# Mutating a nanobody against a bacterial cupin domain

The starting design is a nanobody (VHH) that sits with CDR2 and CDR3 against strands and loops of its target, a bacterial (S)-ureidoglycine aminohydrolase cupin domain-containing protein. All structures and binding outcomes here are computed, not measured.

Target sequence: MPVEKIVTLEQSEPVSRTSGPKPNPKSGEPFTNNVTYFDHSSGNFKAGTWDCTAGSWEHNHPKLEFCYIVEGSVKIIEEDSGVTHVYNKGDSFVVPKGTRVTWVVEEYAKKLFVSAAHLEGL

Starting nanobody: QVQLQESGGGLVQAGGSLRLSCAASGRTDSIKIMGWFRQAPGKEREFVAAVLRKYDAPYNADSVKGRFTISRDNAKNTVSLQMNSLKPEDTAVYYCAATKKFSVPRSSYDYWGQGTQVTVSS

The two are predicted to dock like this:
């Protein structure tokens, strides 16, 4: 019988890596690394790490995303209300699907993330 | 004033390895990122790798991923570039660079070394 294996972020072999400058930033020239360690075959659940240098960009979140800040900080500005959230090392938050925000990194930020959509059938 | 001194360049056969080192001196406490650029004859100076000193966060150009590793020793104000699996197209003058900004792109770097030649023979 097949045995499912536990994936340990930052120790297991990643499924994919993407790095480079953020396209179309609002400010600065943010440069990112995105490392996916688990990517469910449905495409509806991913887990990995992300880090980024100084800059800001607008983003319409296509999926529910859980974030835990491992290092540095991020600022999240809600486009509709202008409400600003600041998250530092050790903080966690969830961005609902369809949320329109501006992400701001003043120096550097690293996060763990889980993105999820259509949780039915998982 | 910040001075950067490269070392470790030379001639090597394809498939070989070299380790470059860069020592920073002067008023280095404001330096946020140190990195490596290279310029082949007739081409523009291009990004190779950089590391954020405070967060020990490395960034690599796609063309050298998996082959080059940047590392830092903040106690000695040095960065090193381990270059493995060298190819003739890696032949270039390699420049150490430093910036006081949390920004990786070439335009952000205010301090540059004199360069060290790396030549990879076929």
């Amino acid at each position: 019988m097949p045995v499912e294996k536990i994936v340990t972020l930052e120790q297991s072999e990643p499924v994919s890596r993407t790095s480079g400058p953020k396209p179309n930033p609002k400010s600065g020239e943010p440069f990112t690394n995105n490392v996916t360690y688990f990517d469910h075959s449905s495409g509806n659940f991913k887990a990995g790490t992300w880090d980024c240098t100084a800059g800001s960009w607008e983003h319409n979140h296509p999926k529910l995303e859980f974030c835990y800040i491992v290092e540095g900080s991020v600022k999240i500005i809600e486009e509709d209300s202008g409400v600003t959230h600041v998250y530092n090392k050790g903080d966690s938050f969830v961005v609902p699907k369809g949320t329109r925000v501006t992400w701001v990194v003043e120096e550097y930020a690293k996060k763990l993330f889980v993105s999820a959509a259509h949780l039915e059938g998982l | 004033q910040v001075q950067l001194q490269e070392s470790g360049g030379g001639l090597v056969q394809a498939g070989g390895s070299l380790r470059l080192s860069c020592a920073a001196s002067g008023r280095t406490d404001s330096i946020k990122i140190m990195g490596w650029f290279r310029q082949a004859p007739g081409k523009e100076r291009e990004f190779v790798a950089a590391v954020l000193r405070k967060y020990d966060a490395p960034y690599n150009a796609d063309s050298v991923k998996g082959r080059f590793t940047i590392s830092r020793d903040n106690a000695k104000n040095t960065v090193s570039l381990q270059m493995n699996s060298l190819k003739p197209e890696d032949t270039a003058v390699y420049y150490c660079a430093a910036t006081k900004k949390f920004s990786v792109p070439r335009s952000s770097y205010d301090y540059w070394g004199q360069g060290t030649q790396v030549t990879v023979s076929s």

Numbering is sequential along each chain, without an antibody scheme. CDR2 lies over target Thr53 and Tyr108, with binder Lys54 forming a salt bridge to target Glu107. CDR3 meets target Glu29, Phe31, Ala54 and Glu107, while the framework reaches target Ser19 and Phe31. Each round mutates the best design so far, called the parent.

## 1. Tyr55Lys

Binder Tyr55, in CDR2, rests against target Glu71 and Tyr108 and hydrogen-bonds to Glu107. Tyr55Lys is predicted to reduce binding sharply. No reliable pose emerges, suggesting that a positive charge near these glutamates cannot replace the phenol ring.

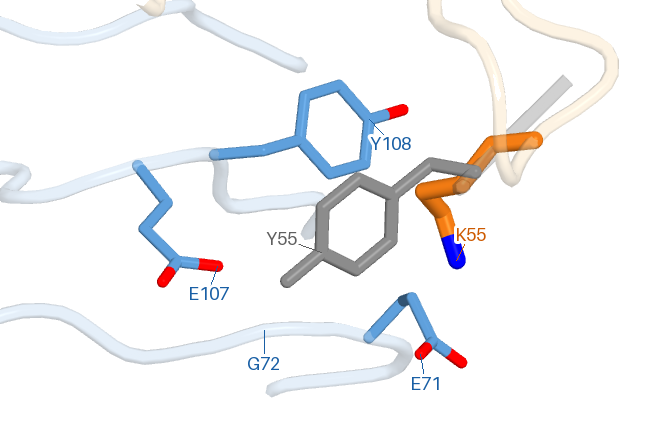
Tyr55Lys on the parent's pose, with the old side chain gray, the new one orange, and target Glu71, Glu107 and Tyr108 blue. Here and below, any dashes link polar atoms that lie close in one sampled model; the text goes by what most predictions agree on, which may be fewer bonds.

## 2. Ala57Ile

Binder Ala57, in CDR2, contacts target Tyr108. Ala57Ile likely makes a poorer binder than the parent. Its placement is uncertain, perhaps because the branched side chain crowds a space suited to a methyl group.

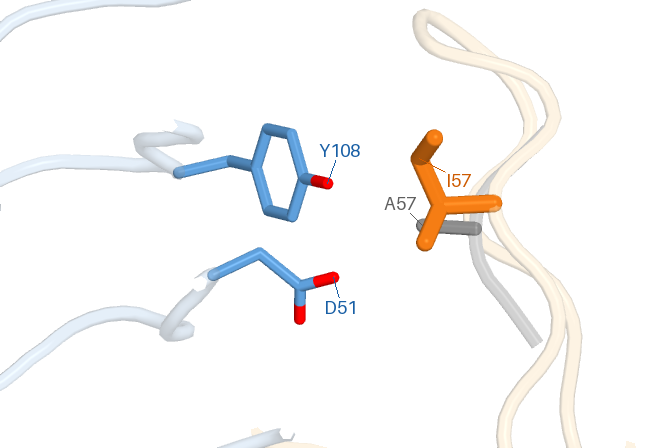
Ala57Ile with target Asp51 and Tyr108.

## 3. Tyr59Glu

Binder Tyr59, in CDR2, covers target Phe31, Thr32, Asn33 and Thr53. The predicted outcome of Tyr59Glu is a large loss of affinity, with no dependable pose. Glutamate gives up the broad ring surface and may also be repelled by target Asp51.

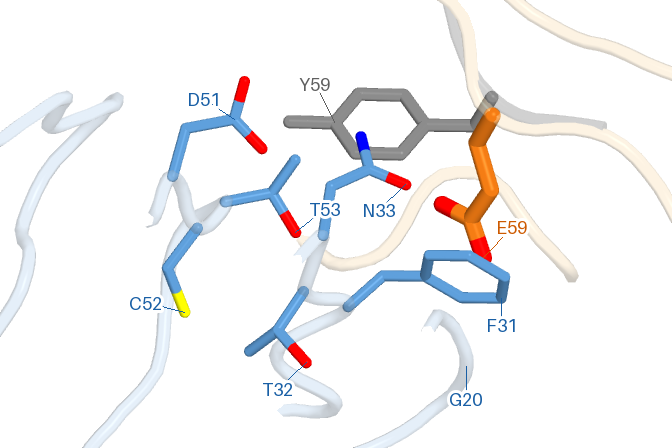
Tyr59Glu on the parent's pose, with target Phe31, Asn33, Asp51 and Thr53.

## 4. Phe102Leu+Ser107Ala

In the binder's CDR3, Phe102 lies against target Glu107 and shares a backbone hydrogen bond with target Ala54, while Ser107 grazes target Glu29. The pair is computed to bind worse than the parent.

Leu102 still touches target Glu107 but loses the backbone bond, and Ala107 has no lasting contact. Binder Ser103 replaces Pro105 against target Glu29, and binder Tyr55 gains packing with target Glu107. A shifted CDR3 may be responsible, but the two mutations cannot be separated.

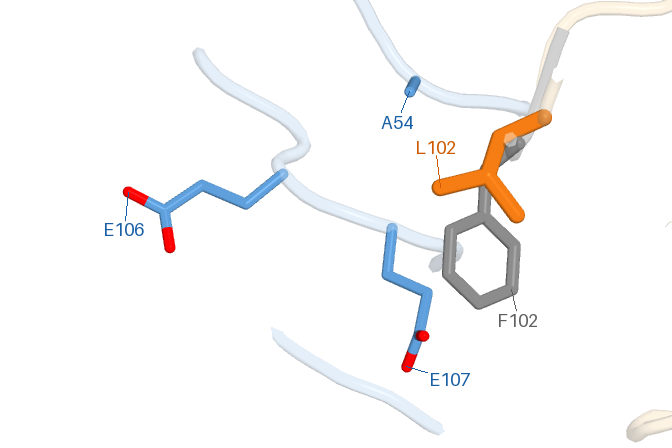
Phe102Leu with target Ala54, Glu106 and Glu107.

## 5. Leu52Ala

Binder Leu52, in CDR2, sits against target Thr53 and Tyr108. Introduced into the parent, Leu52Ala greatly impairs predicted binding. The variant finds no convincing pose, probably because the shorter side chain leaves a gap in the nonpolar packing.

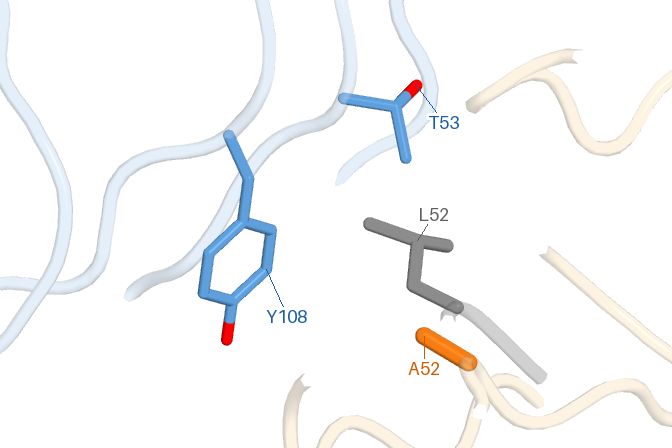
Leu52Ala with target Thr53 and Tyr108.

## 6. Tyr59Asn+Ser108Met

Binder Tyr59 spans target Phe31 to Asn33 and Thr53, and binder Ser108, in CDR3, only brushes target Glu29. Predicted binding under Tyr59Asn+Ser108Met is severely impaired, and the pose is unresolved. Losing the ring is a plausible cause, as in round 3, although the methionine may contribute.

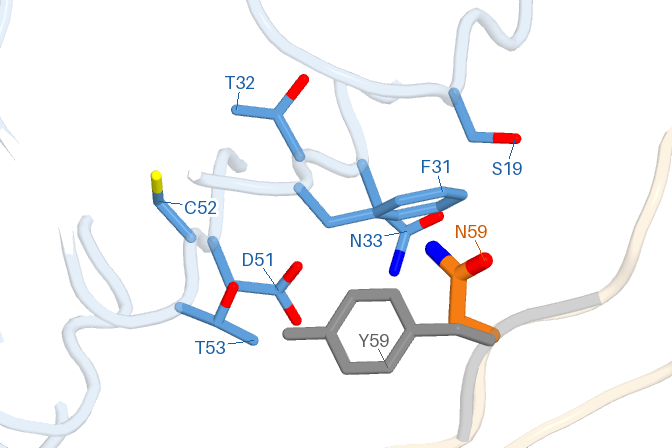
Tyr59Asn on the parent's pose, with target Phe31, Asn33, Asp51 and Thr53.

## 7. Ile33Ala+Phe102Tyr

Binder Ile33, in CDR1, makes no sustained target contact, while Phe102 meets target Glu107 and the backbone of Ala54. Together, these mutations are predicted to boost binding, and both are carried forward.

Tyr102 keeps the same contacts, and Ala33 adds none. Elsewhere, binder Tyr55 gains packing with target Glu107, and binder Ser108 hydrogen-bonds to target Glu29. The loops may settle more favorably, but this round cannot credit either mutation alone.

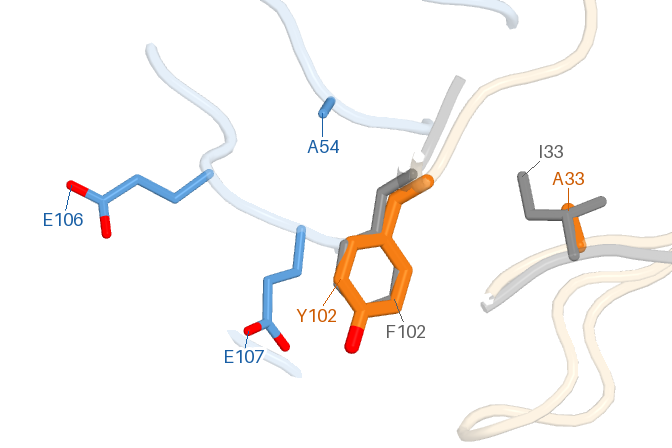
Ile33Ala+Phe102Tyr with target Ala54, Glu106 and Glu107.

## 8. Pro105Ala

Binder Pro105, in CDR3, leans on target Glu29. Pro105Ala likely gives a better binder than the parent and is kept. Alanine retains that contact, while binder Tyr59 moves its hydrogen bond from target Asp51 to the backbone of target Cys52. Removing proline's constraint may let CDR3 adjust, though the local contacts do not explain the gain.

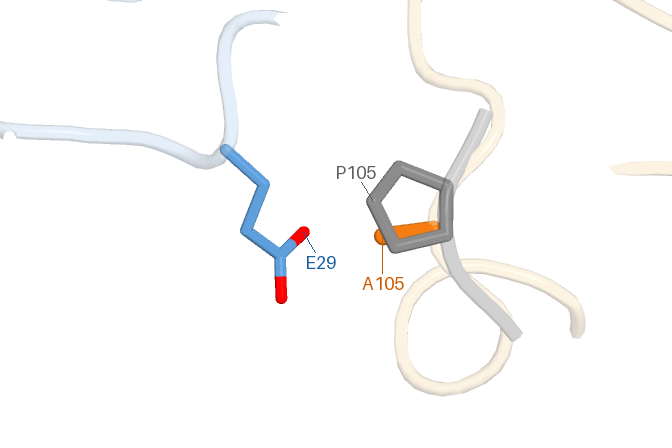
Pro105Ala with target Glu29.

## 9. Ala57Pro+Ser107Thr

Binder Ala57 touches target Tyr108, and in this parent binder Ser107 hydrogen-bonds to target Glu29. The prediction for Ala57Pro+Ser107Thr is a steep loss of affinity, without a trustworthy pose. Proline could distort CDR2, or threonine's extra methyl could disturb CDR3.

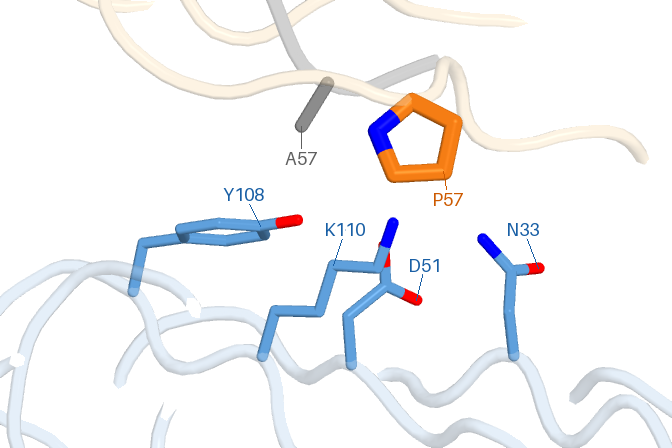
Ala57Pro on the parent's pose, with target Asn33, Asp51 and Tyr108.

## 10. Thr28Ile

Binder Thr28, in CDR1, has no persistent contact with the target. Thr28Ile is computed to be roughly equivalent to the parent and is not kept. Isoleucine also stays clear of the interface, which probably explains the tolerance. Binder Tyr59 regains its hydrogen bond to target Asp51 without evident benefit.

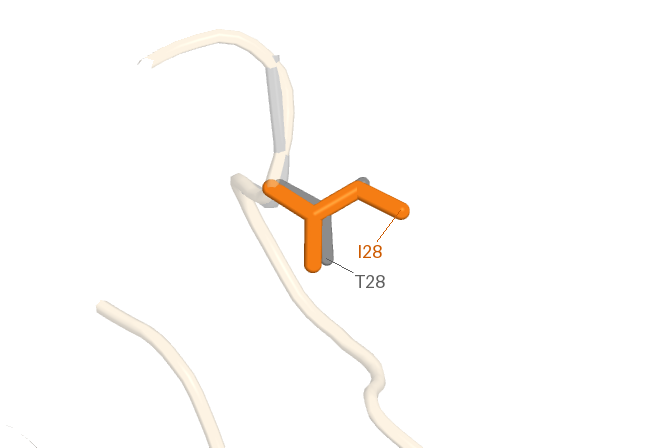
Thr28Ile, with no target residue close enough to draw.

## 11. Tyr59Phe

Binder Tyr59 now contacts target Phe31, Asn33, Asp51, Thr53 and Tyr108 and hydrogen-bonds to the Cys52 backbone. Swapped into the parent, Tyr59Phe boosts predicted binding and is carried forward.

Phe59 keeps that packing and lies against target Cys52 in place of the hydrogen bond. Binder Asp62 also gains a hydrogen bond to the backbone of target Ser19. The ring appears to be what matters here, and the hydroxyl may cost more to bury than its bond returns.

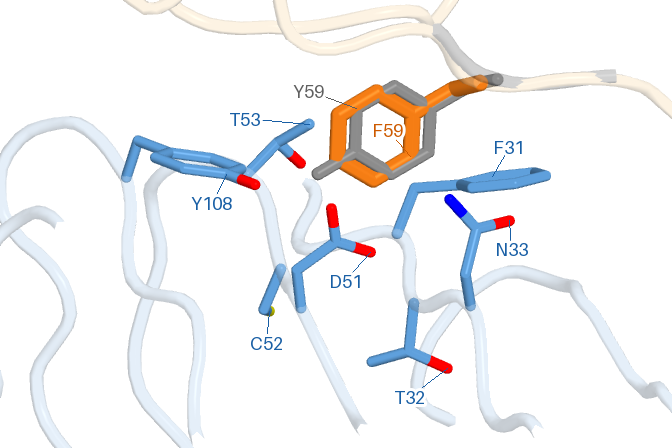
Tyr59Phe with target Phe31, Asn33, Asp51, Cys52, Thr53 and Tyr108.

## 12. Tyr55Phe

Binder Tyr55 lies against target Glu71, Glu107 and Tyr108 and hydrogen-bonds to Glu107. Under Tyr55Phe, modelled binding is strongly impaired. Phe55 retains target Glu71 and Tyr108 but loses both interactions with Glu107. Together with round 1, this suggests that the position needs both ring and hydroxyl.

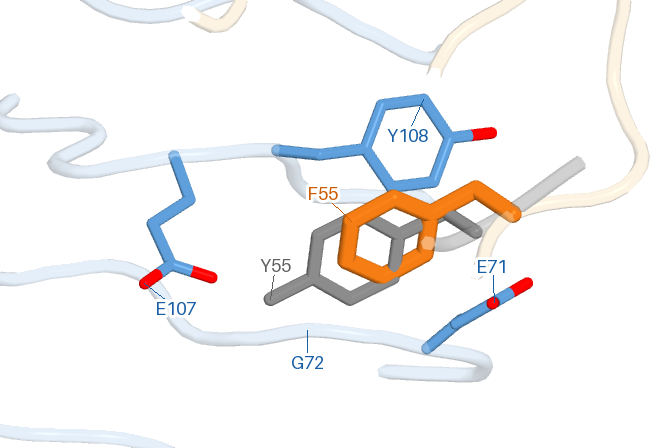
Tyr55Phe with target Glu71, Glu107 and Tyr108.

## 13. Tyr102Phe

Binder Tyr102 rests on target Glu107 and pairs its backbone with target Ala54. In this binder, Tyr102Phe is predicted to leave binding about the same, so the parent keeps tyrosine. Both contacts persist, and the hydroxyl seems dispensable. This points toward Ile33Ala as a source of the round 7 gain, although the background has since changed.

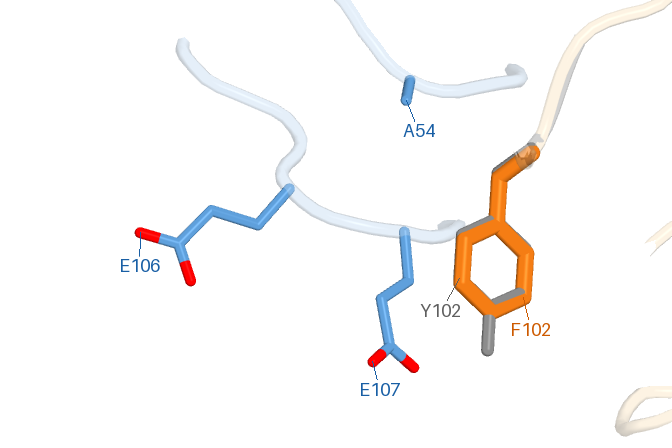
Tyr102Phe with target Ala54, Glu106 and Glu107.

## 14. Leu52Gly+Phe59Tyr

Binder Leu52 contacts target Thr53 and Tyr108, both also part of the patch under binder Phe59. Leu52Gly+Phe59Tyr likely yields a far poorer binder than the parent, with no well-defined pose. The reversion undoes round 11, but tyrosine supported a pose before, so the missing leucine is the likelier main cause, consistent with round 5.

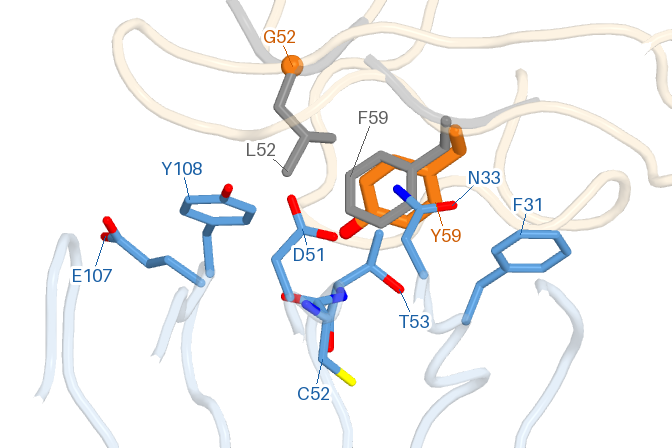
Leu52Gly+Phe59Tyr on the parent's pose, with target Phe31, Asn33, Thr53 and Tyr108.

## 15. Tyr102Arg

Binder Tyr102 holds its ring against target Glu107 and its backbone against target Ala54. The predicted result of Tyr102Arg is a major loss of affinity, and no credible pose remains. Although arginine could pair with glutamate, its flexible side chain probably supports this loop less well than an aromatic ring.

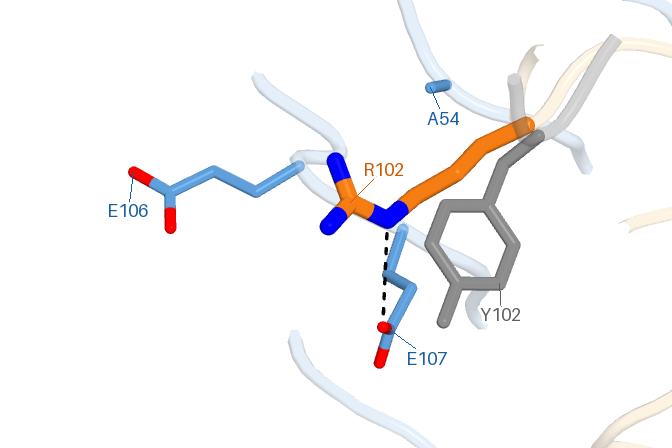
Tyr102Arg with target Ala54, Glu106 and Glu107.

## 16. Val104Ala+Ala105Leu

In the binder's CDR3, Val104 touches target Phe31 and Ala105 touches target Glu29. The pair is computed to bind much worse than the parent. Ala104 still meets target Phe31, and Leu105 reaches target Pro21, Glu29 and Phe31, so lost contacts do not explain the result. Thinner packing at 104 or crowding at 105 could each contribute.

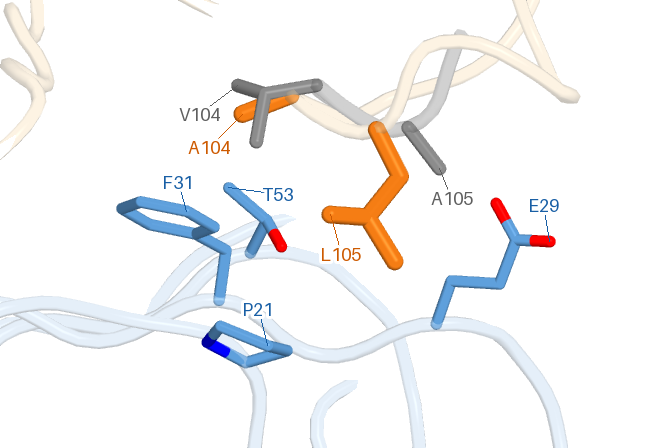
Val104Ala+Ala105Leu with target Pro21, Glu29, Phe31 and Thr53.

## The final design

The best design comes from round 11 and carries Ile33Ala+Tyr59Phe+Phe102Tyr+Pro105Ala. It is predicted to bind far better than the starting nanobody, with a confidently modelled interface.

Final nanobody: QVQLQESGGGLVQAGGSLRLSCAASGRTDSIKAMGWFRQAPGKEREFVAAVLRKYDAPFNADSVKGRFTISRDNAKNTVSLQMNSLKPEDTAVYYCAATKKYSVARSSYDYWGQGTQVTVSS

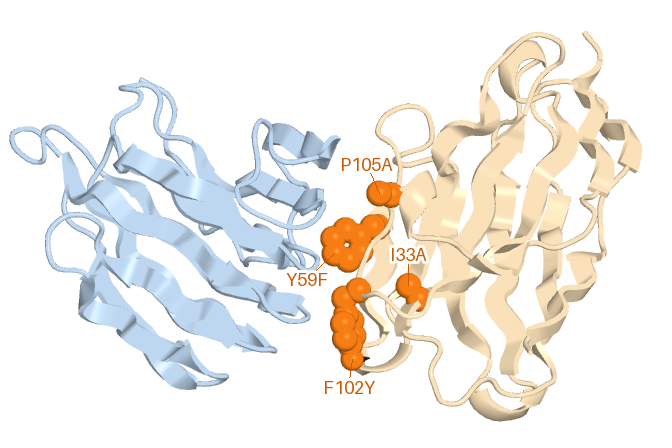
The final complex, with the target pale blue, the binder pale orange and the mutated side chains as orange spheres.

## What the target wants from a binder

The predictions favor a closely fitted CDR2 over target Thr53 and Tyr108, with leucine at binder position 52 and a small residue, alanine, at 57. Two aromatic positions have different needs. Binder position 59 does best with phenylalanine spread across the target's strands, whereas 55 needs tyrosine, whose hydroxyl reaches target Glu107.

In CDR3, the predictions favor phenylalanine or tyrosine at 102, with the backbone bond to target Ala54 intact. They also favor valine at 104 and alanine at 105, beside target Phe31 and Glu29. Alanine at binder position 33 may help indirectly. Binder Lys54's salt bridge and the framework contacts with target Arg17, Ser19 and Phe31 complete the site but remain untested.

The changes to avoid, on these predictions, are shortening binder Leu52, enlarging Ala57, removing the Tyr55 hydroxyl, and replacing the rings at 55, 59 or 102 with charged side chains, even where the charge complements the target.